Side-chain recognition between a minibinder and an ASCH domain-containing protein

Target, an ASCH domain-containing protein from Lactobacillaceae (possibly a single domain of it): MRMGLAHDQFLLVKQGSKTIEIRLNDEKRQQLKVGDTIVFEDTTTAQTQRRTVSALEKFTSFAELYHKYRGPQVGSAPTDSETKMVADTYQLYTVWQEASFGVLAIHLQPAF

Starting minibinder, 64 residues: SDDEEEELIKILEKLPKDDEEKEMLRFYLKIMREAMKEGNREIFDLIVKNFFQELDRRRAEKSS

In silico complex, binder last:
């Protein structure tokens, strides 16, 4: 499966500090299975990298997810509060989309 | 203040054009009123903005 990442998030995955990607559990993401390969594309540079899905974890809200996972693991600064991470997320997704689809934590490991 | 937030809610309640948009506003109003109850103006303002993002997104989809 091919997925875009913002440049900063792409670099965090490449460095190995970000091991969880977070998406709405929309129709496309519902097709994911543990063991699948994701091809991440940097939306700025068009560079790609591959990761293997090691786990798929469903949440009802972004707040619930950030209560369990914080900081660089999810692509956030170590000092970011749960409130800040939730507010930033709601710049990208609506609360209505969250309620409609739910949230998916995609755990990543090296493909090779 | 509570008075400013209540006046805004009255304006928002006039915006829905159909039952789907009314249902969506009802969902958002529950969150806005919880933020008011907790005195959290920052969350209230975020949720208002988020409602407009969703409303605009839906209307853009229907007009295409």
């Amino acid at each position: 499966m091919r997925m875009g990442l913002a440049h900063d998030q792409f670099l965090l995955v490449k460095q190995g500090s970000k091991t969880i990607e977070i998406r709405l559990n929309d129709e496309k993401r519902q097709q994911l299975k543990v063991g699948d390969t994701i091809v991440f594309e940097d939306t700025t540079t068009a560079q790609t990298q591959r990761r293997t899905v090691s786990a798929l974890e469903k949440f009802t809200s972004f707040a619930e997810l950030y209560h369990k996972y914080r900081g660089p693991q999810v692509g956030s600064a170590p000092t970011d509060s749960e409130t800040k991470m939730v507010a930033d997320t709601y710049q990208l997704y609506t609360v209505w989309q969250e309620a409609s689809f739910g949230v998916l934590a995609i755990h990543l490991q090296p493909a090779f | 203040s509570d008075d400013e937030e209540e006046e805004l809610i009255k304006i928002l309640e006039k915006l829905p054009k159909d039952d789907e948009e009314k249902e969506m506003l009802r969902f958002y109003l529950k969150i806005m009123r919880e933020a008011m109850k907790e005195g959290n103006r920052e969350i209230f303002d975020l949720i208002v903005k988020n409602f407009f993002q969703e409303l605009d997104r839906r209307r853009a989809e229907k007009s295409s």

The site ran from Thr83 to Ala99 of the target, where a helix bearing Val86, Ala87, Tyr90 and Gln91 led through a short loop, Tyr93 and Thr94, into a helix bearing Val95 and Trp96. The binder's second helix presented Met24, Phe27 and Tyr28 to the hydrophobic surface around target Trp96. Its third helix lay along the rest of the site and supplied hydrogen bonds around the loop.

All structures and binding outcomes here were computed rather than measured. Each trial was made on, and compared with, the best design so far, called the reference. Mutations always refer to the binder.

1. Glu23→Tyr/Glu54→Val/Arg58→Tyr replaced three charged residues around target Trp96. Glu23 had grazed its ring, Glu54 and Arg58 had rested against it, and Glu54 had also hydrogen-bonded to target Thr94. Relative to the reference, predicted binding deteriorated sharply. The variant could not be placed reliably on the target; loss of the bond to Thr94 was one possible cause.

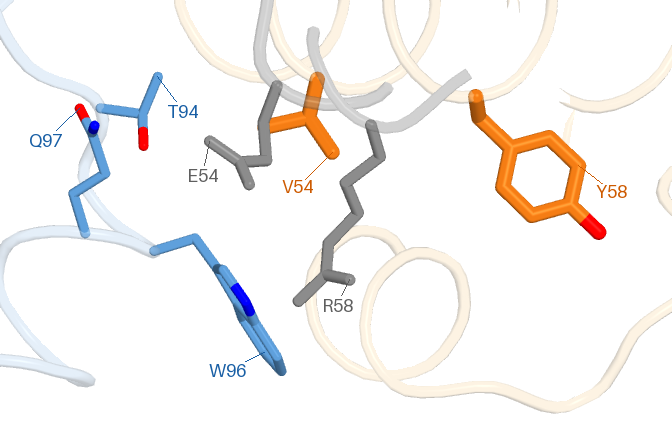
Glu54→Val/Arg58→Tyr overlaid on the reference pose near target Thr94, Trp96 and Gln97, with old side chains gray, new ones orange and target residues blue. These views use one predicted model apiece and draw its polar contacts as dashes; the text follows the consensus of the predictions, so the two can differ.

2. In Met24→Trp/Asn50→Tyr/Arg57→Leu, the methionine had lain against target Trp96 and the arginine had brushed Gln97, while the asparagine had hydrogen-bonded to the target backbone at Tyr90, Tyr93 and Val95. Given these mutations, the binder was expected to bind far worse. No dependable complex emerged. A tyrosine probably could not reproduce the bonding of a compact amide, and the tryptophan may have added crowding.

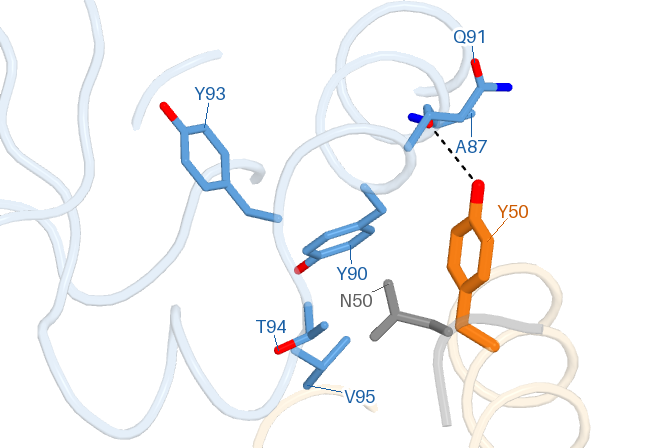
Asn50→Tyr among target Ala87, Tyr90, Gln91, Tyr93, Thr94 and Val95.

3. Phe27→Gly/Gln53→Lys/Arg57→Trp removed a ring that had covered target Val95, Trp96 and Ala99, and changed two residues with only glancing contacts. Checked in silico, it looked like a severe downgrade. Its position on the target was uncertain. Glycine offers no side chain for packing and tends to destabilize helices, either of which could have contributed.

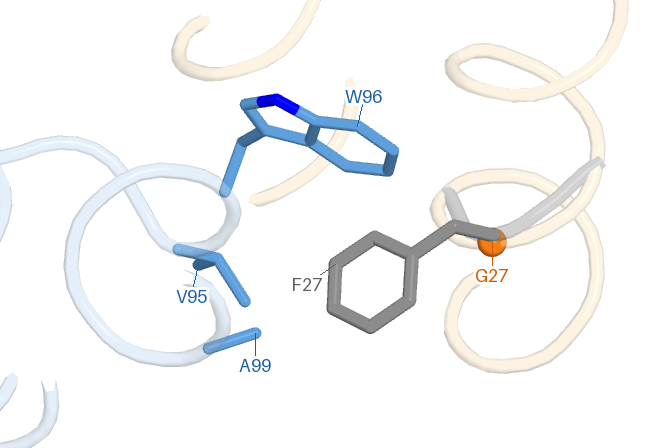
Phe27→Gly overlaid on the reference pose, with target Val95, Trp96 and Ala99.

4. Phe27→Ile/Asn50→Tyr/Glu54→Leu exchanged the same ring, together with the side chains bonded to the target backbone and to target Thr94. Predicted binding fell far below that of the reference. No trustworthy geometry was obtained, but the mutations plausibly left polar groups around the target loop without partners.

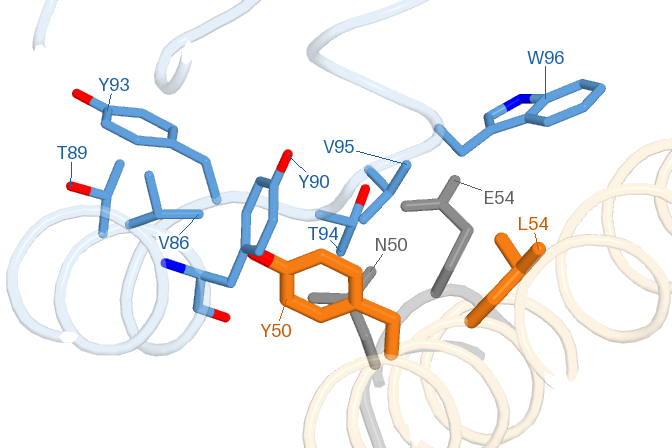
Asn50→Tyr/Glu54→Leu overlaid on the reference pose, with target residues including Tyr90, Thr94 and Trp96.

5. Phe27→Ala/Leu46→Ala/Glu54→Asn shortened three interface side chains, including the leucine that had leaned on target Ala87 and Tyr90. So altered, the binder was predicted to hold the target much more weakly. It found no convincing placement, perhaps because both contacting helices had given up hydrophobic surface at once.

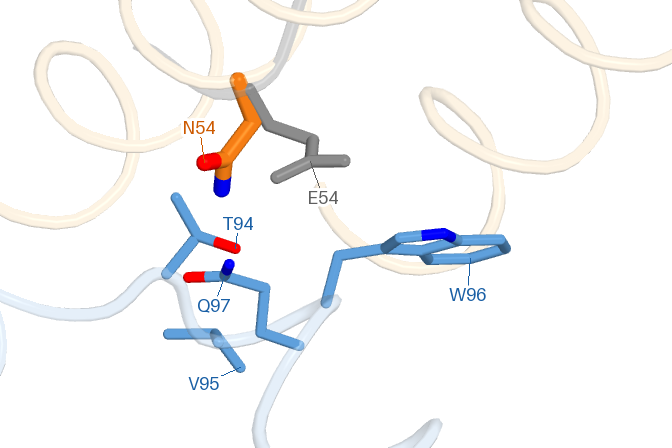
Glu54→Asn overlaid on the reference pose, with target Thr94 through Gln97.

6. Glu20→Leu changed a second-helix residue that had made no lasting contact with the target. In silico it looked like an upgrade, and it became the reference. Leu20 lightly touched target Trp96. A nonpolar side chain probably suited the edge of the indole better than a carboxylate, although so slight a contact may not have been the whole explanation.

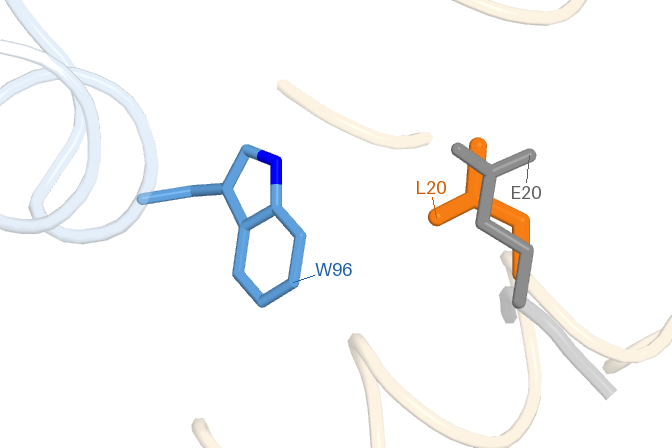
Glu20→Leu beside target Trp96.

7. Leu46→Val shortened the side chain facing target Ala87 and Tyr90. Against the new reference, modelled binding deteriorated greatly, and the complex was no longer well defined. As the only mutation, it showed that hydrophobic character alone was insufficient here. The leucine's longer reach, or its greater preference for a helix, probably mattered.

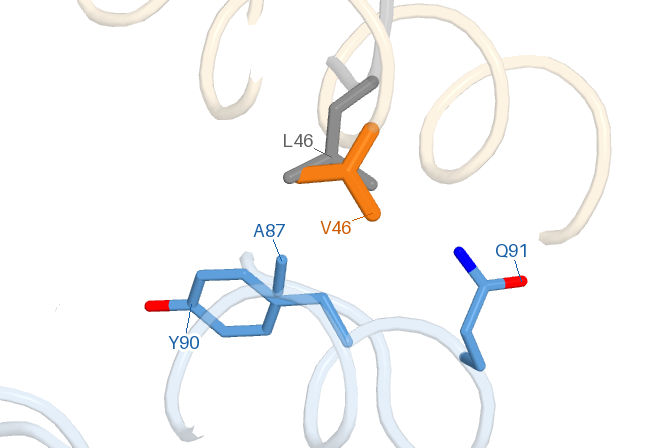
Leu46→Val facing target Ala87, Tyr90 and Gln91.

8. Phe27→Val/Ile31→Val/Asn40→Glu trimmed two residues that had met target Val95 and put a charge on a loop residue with no regular partner. With these changes the binder was expected to bind much worse. No reliable contacts could be assigned. Thinner packing around Val95 was a possible cause, though this trial could not separate the mutations.

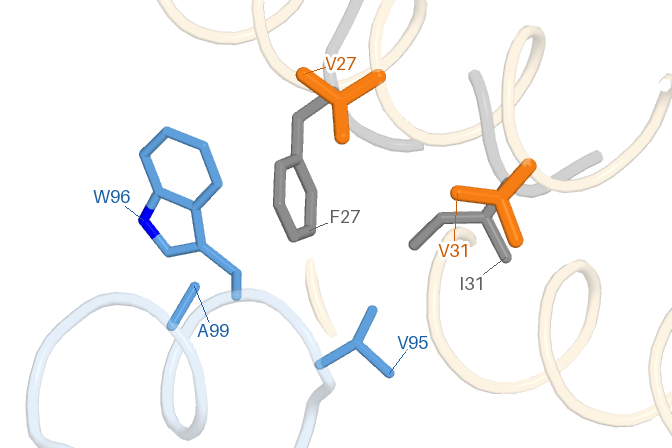
Phe27→Val/Ile31→Val overlaid on the reference pose, with target Val95, Trp96 and Ala99.

9. Leu8→Ile/Ile31→Val/Ile47→Val made three conservative exchanges. Leu8, in the first helix, had lacked a stable target contact, whereas Ile31 had pressed on target Val95 and Ile47 had skimmed it. The computed result was a large downgrade, with no settled binding mode. Ile31→Val was shared with the preceding trial, which cast suspicion on it without isolating it.

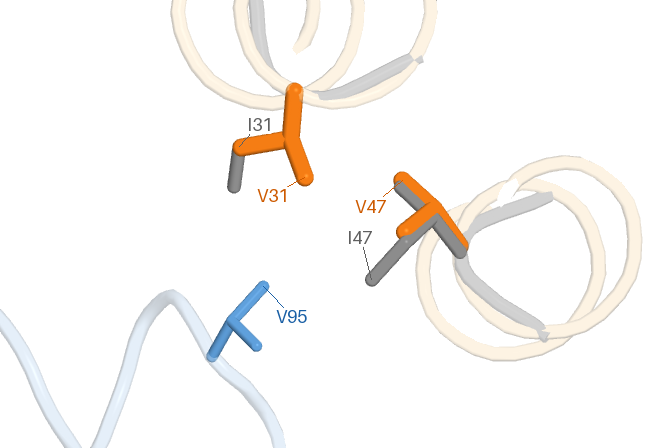
Ile31→Val/Ile47→Val overlaid on the reference pose around target Val95.

10. Phe27→Val/Asn40→Glu/Asn50→Gln combined two mutations from trial 8 with a lengthening of the amide bonded to the target backbone. Predicted binding improved, and all three were carried forward. Gln50 kept the backbone bonds at target Tyr90, Tyr93 and Val95, while Val27 touched target Trp96 and Ala99 but no longer Val95. Glu40 hydrogen-bonded to target Thr83, binder Ile43 settled against target Thr83 and Val86, and Leu20 closed on Trp96. Binder Lys49 and Glu54 lost their respective bonds to target Gln91 and Thr94, and Glu54 also left Trp96. The new contacts near Thr83 may have outweighed these losses, but no single mutation could be credited.

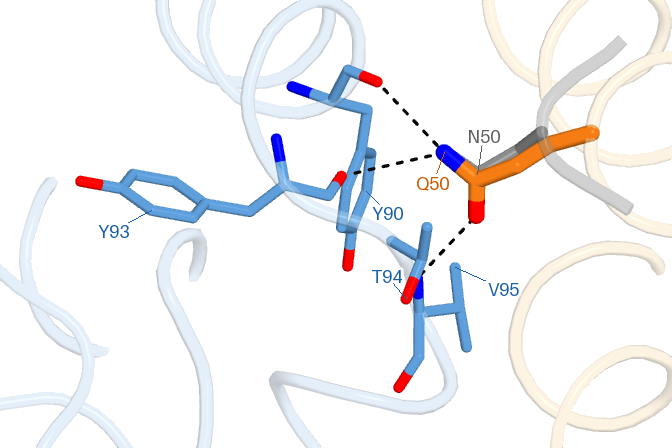
Asn50→Gln with target Tyr90, Tyr93, Thr94 and Val95.

11. Glu23→Gln neutralized a side chain that by now lay against target Trp96. Given this mutation, the binder was expected to bind about as well, and Glu23 was retained. The glutamine made the same contact, suggesting that the shape common to both residues mattered more than the charge.

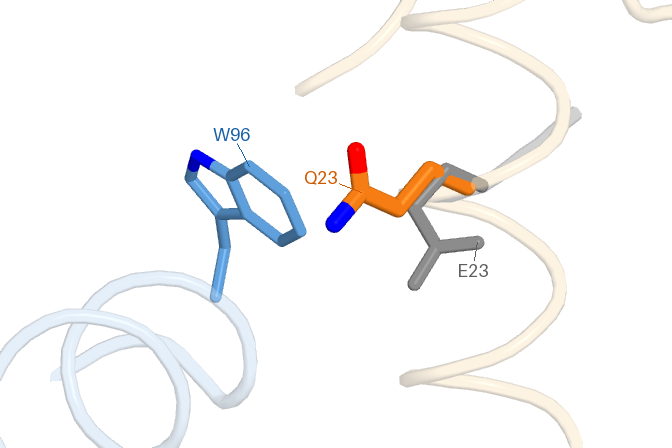
Glu23→Gln beside target Trp96.

12. Arg41→Thr/Ile47→Val/Phe52→Ile altered the third helix. Of these residues, only Ile47 had consistently touched the target, at Tyr90 and Val95. Checked computationally, the set looked like an upgrade and became the reference. Val47 kept the same partners, and Thr41 and Ile52 gained none, so the contacts did not explain the improvement.

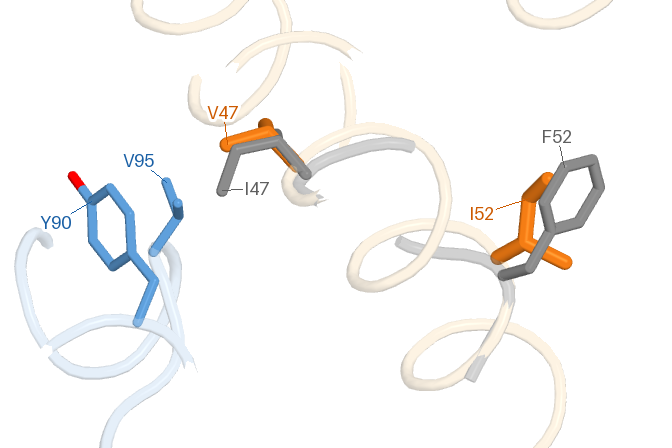
Ile47→Val/Phe52→Ile with target Tyr90 and Val95.

13. Met24→Tyr/Val27→Ser/Gln50→Leu changed two neighbours of target Trp96 and the amide that held the target backbone. Relative to the reference, predicted binding worsened drastically. The variant had no secure placement. Leucine's side chain cannot form hydrogen bonds and serine offers little nonpolar surface, so both kinds of recognition probably suffered.

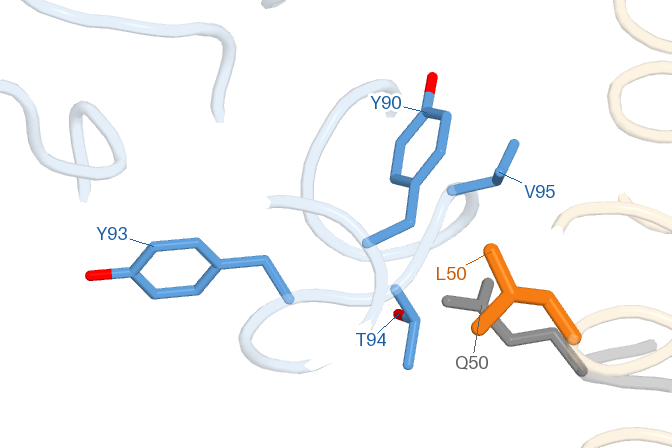
Gln50→Leu overlaid on the reference pose, with target Tyr90, Tyr93, Thr94 and Val95.

14. Leu20→Tyr/Glu23→Trp/Leu46→Ala put large aromatics at two positions that had flanked target Trp96 and cut back the leucine on target Tyr90. A binder carrying them was predicted to bind far worse, and its contacts could not be established. Losing Leu46 was a plausible cause in view of trial 7, although crowding around Trp96 could not be excluded.

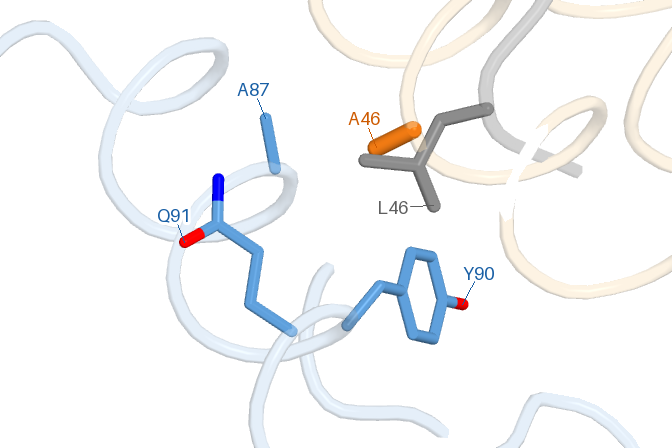
Leu46→Ala facing target Ala87, Tyr90 and Gln91.

15. Met24→Tyr, now alone, replaced the flexible side chain against target Trp96 with a rigid ring. In silico it looked like a downgrade. Tyr24 still met Trp96 and binder Val27 gained contact with target Val95, but binder Leu20 lost its hold on Trp96. The bulkier residue may have kept its neighbours from fitting closely around the indole.

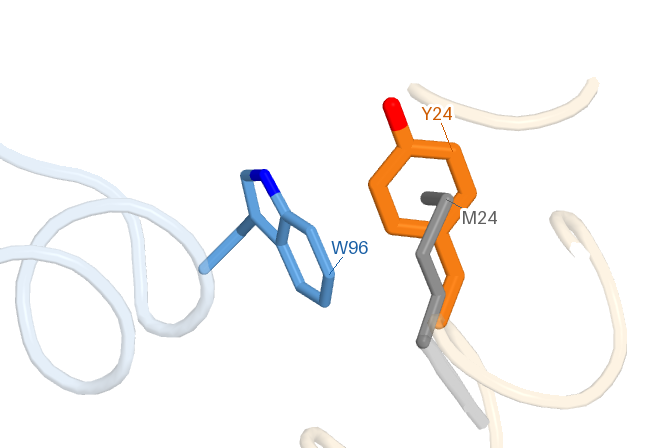
Met24→Tyr against target Trp96.

16. Ser64→Gln changed the binder's last residue, which had no persistent target contact. Predicted binding remained essentially unchanged, and the reference stood. The glutamine likewise found no partner, as might be expected of a polar exchange away from the interface.

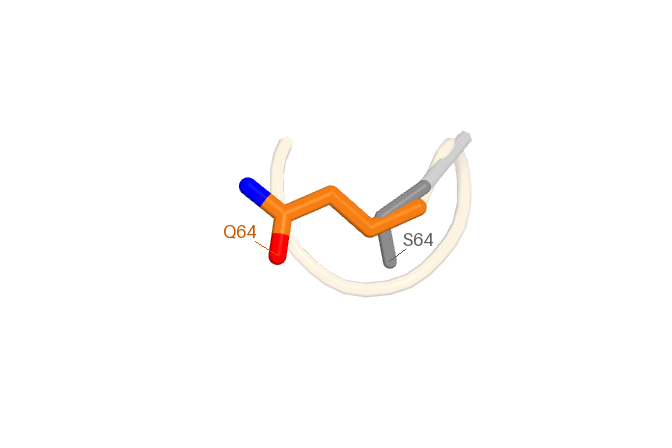
Ser64→Gln, with no target residue near enough to be drawn.

17. Lys17→Leu/Gln50→Asp/Glu54→His replaced the amide bonded to the target backbone, along with a loop lysine and a helix glutamate that made no steady contacts in the reference. With these mutations, much poorer binding was expected. No credible arrangement of the complex resulted. Aspartate is shorter than glutamine and, when charged, cannot donate hydrogen bonds to backbone carbonyls, making it the likeliest cause.

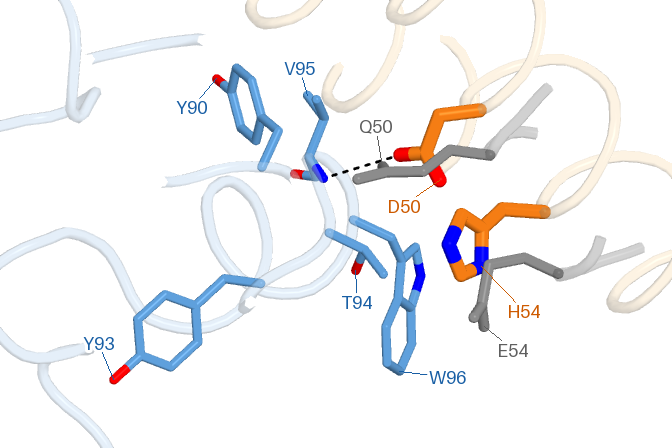
Gln50→Asp/Glu54→His with target Tyr90 and Tyr93 through Trp96.

18. Lys10→Arg exchanged basic residues at a first-helix position that had not engaged the target. The computed comparison showed little difference, and Lys10 was kept. The arginine also stayed out of the interface and preserved the charge, which probably accounted for the result.

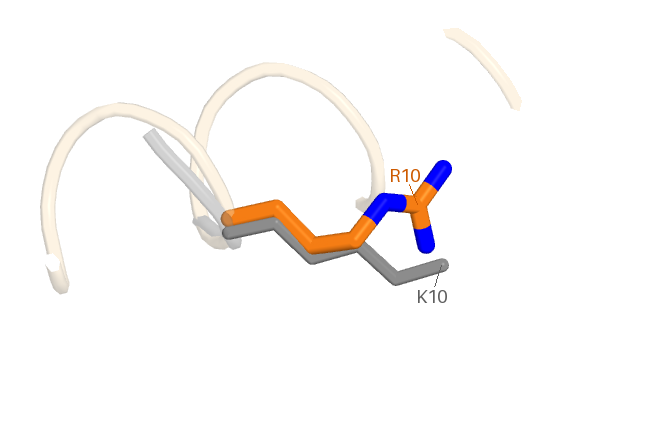
Lys10→Arg, with no target residue within drawing distance.

The best design was the reference established in trial 12, which was predicted to bind far better than the start and had a confidently modelled interface. It carried Glu20→Leu/Phe27→Val/Asn40→Glu/Arg41→Thr/Ile47→Val/Asn50→Gln/Phe52→Ile.

Final sequence: SDDEEEELIKILEKLPKDDLEKEMLRVYLKIMREAMKEGETEIFDLVVKQFIQELDRRRAEKSS

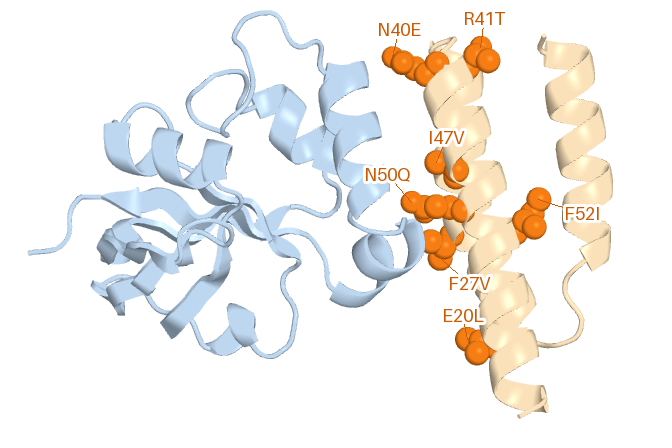
The whole final complex, with the target pale blue, the binder pale orange and the side chains that differ from the start as orange spheres.

Against this target, the predictions favored a close, largely nonpolar fit around Val95 and Trp96. Binder Leu20, Glu23, Met24, Val27 and Tyr28 surrounded the tryptophan, while Tyr28, Ile31 and Val47 covered the valine. Leucine was preferred to glutamate at position 20 and methionine to tyrosine at 24, whereas position 23 accepted either acid or amide. Valine sufficed at 27 alongside Glu40 and Gln50. Along the other target helix, binder Leu46 and Val47 met Tyr90, Ile43 met Thr83 and Val86, and Glu40 offered Thr83 a hydrogen-bond acceptor.

Between these patches, the predictions favored an amide at binder position 50, glutamine in the best design, to pair with the target backbone at Tyr90, Tyr93 and Val95. They disfavored shortening Leu46. Every variant with tyrosine, leucine or aspartate at 50, valine at 31, or glycine, alanine or serine at 27 was also predicted to bind far worse, although these substitutions were tested only in combination with others.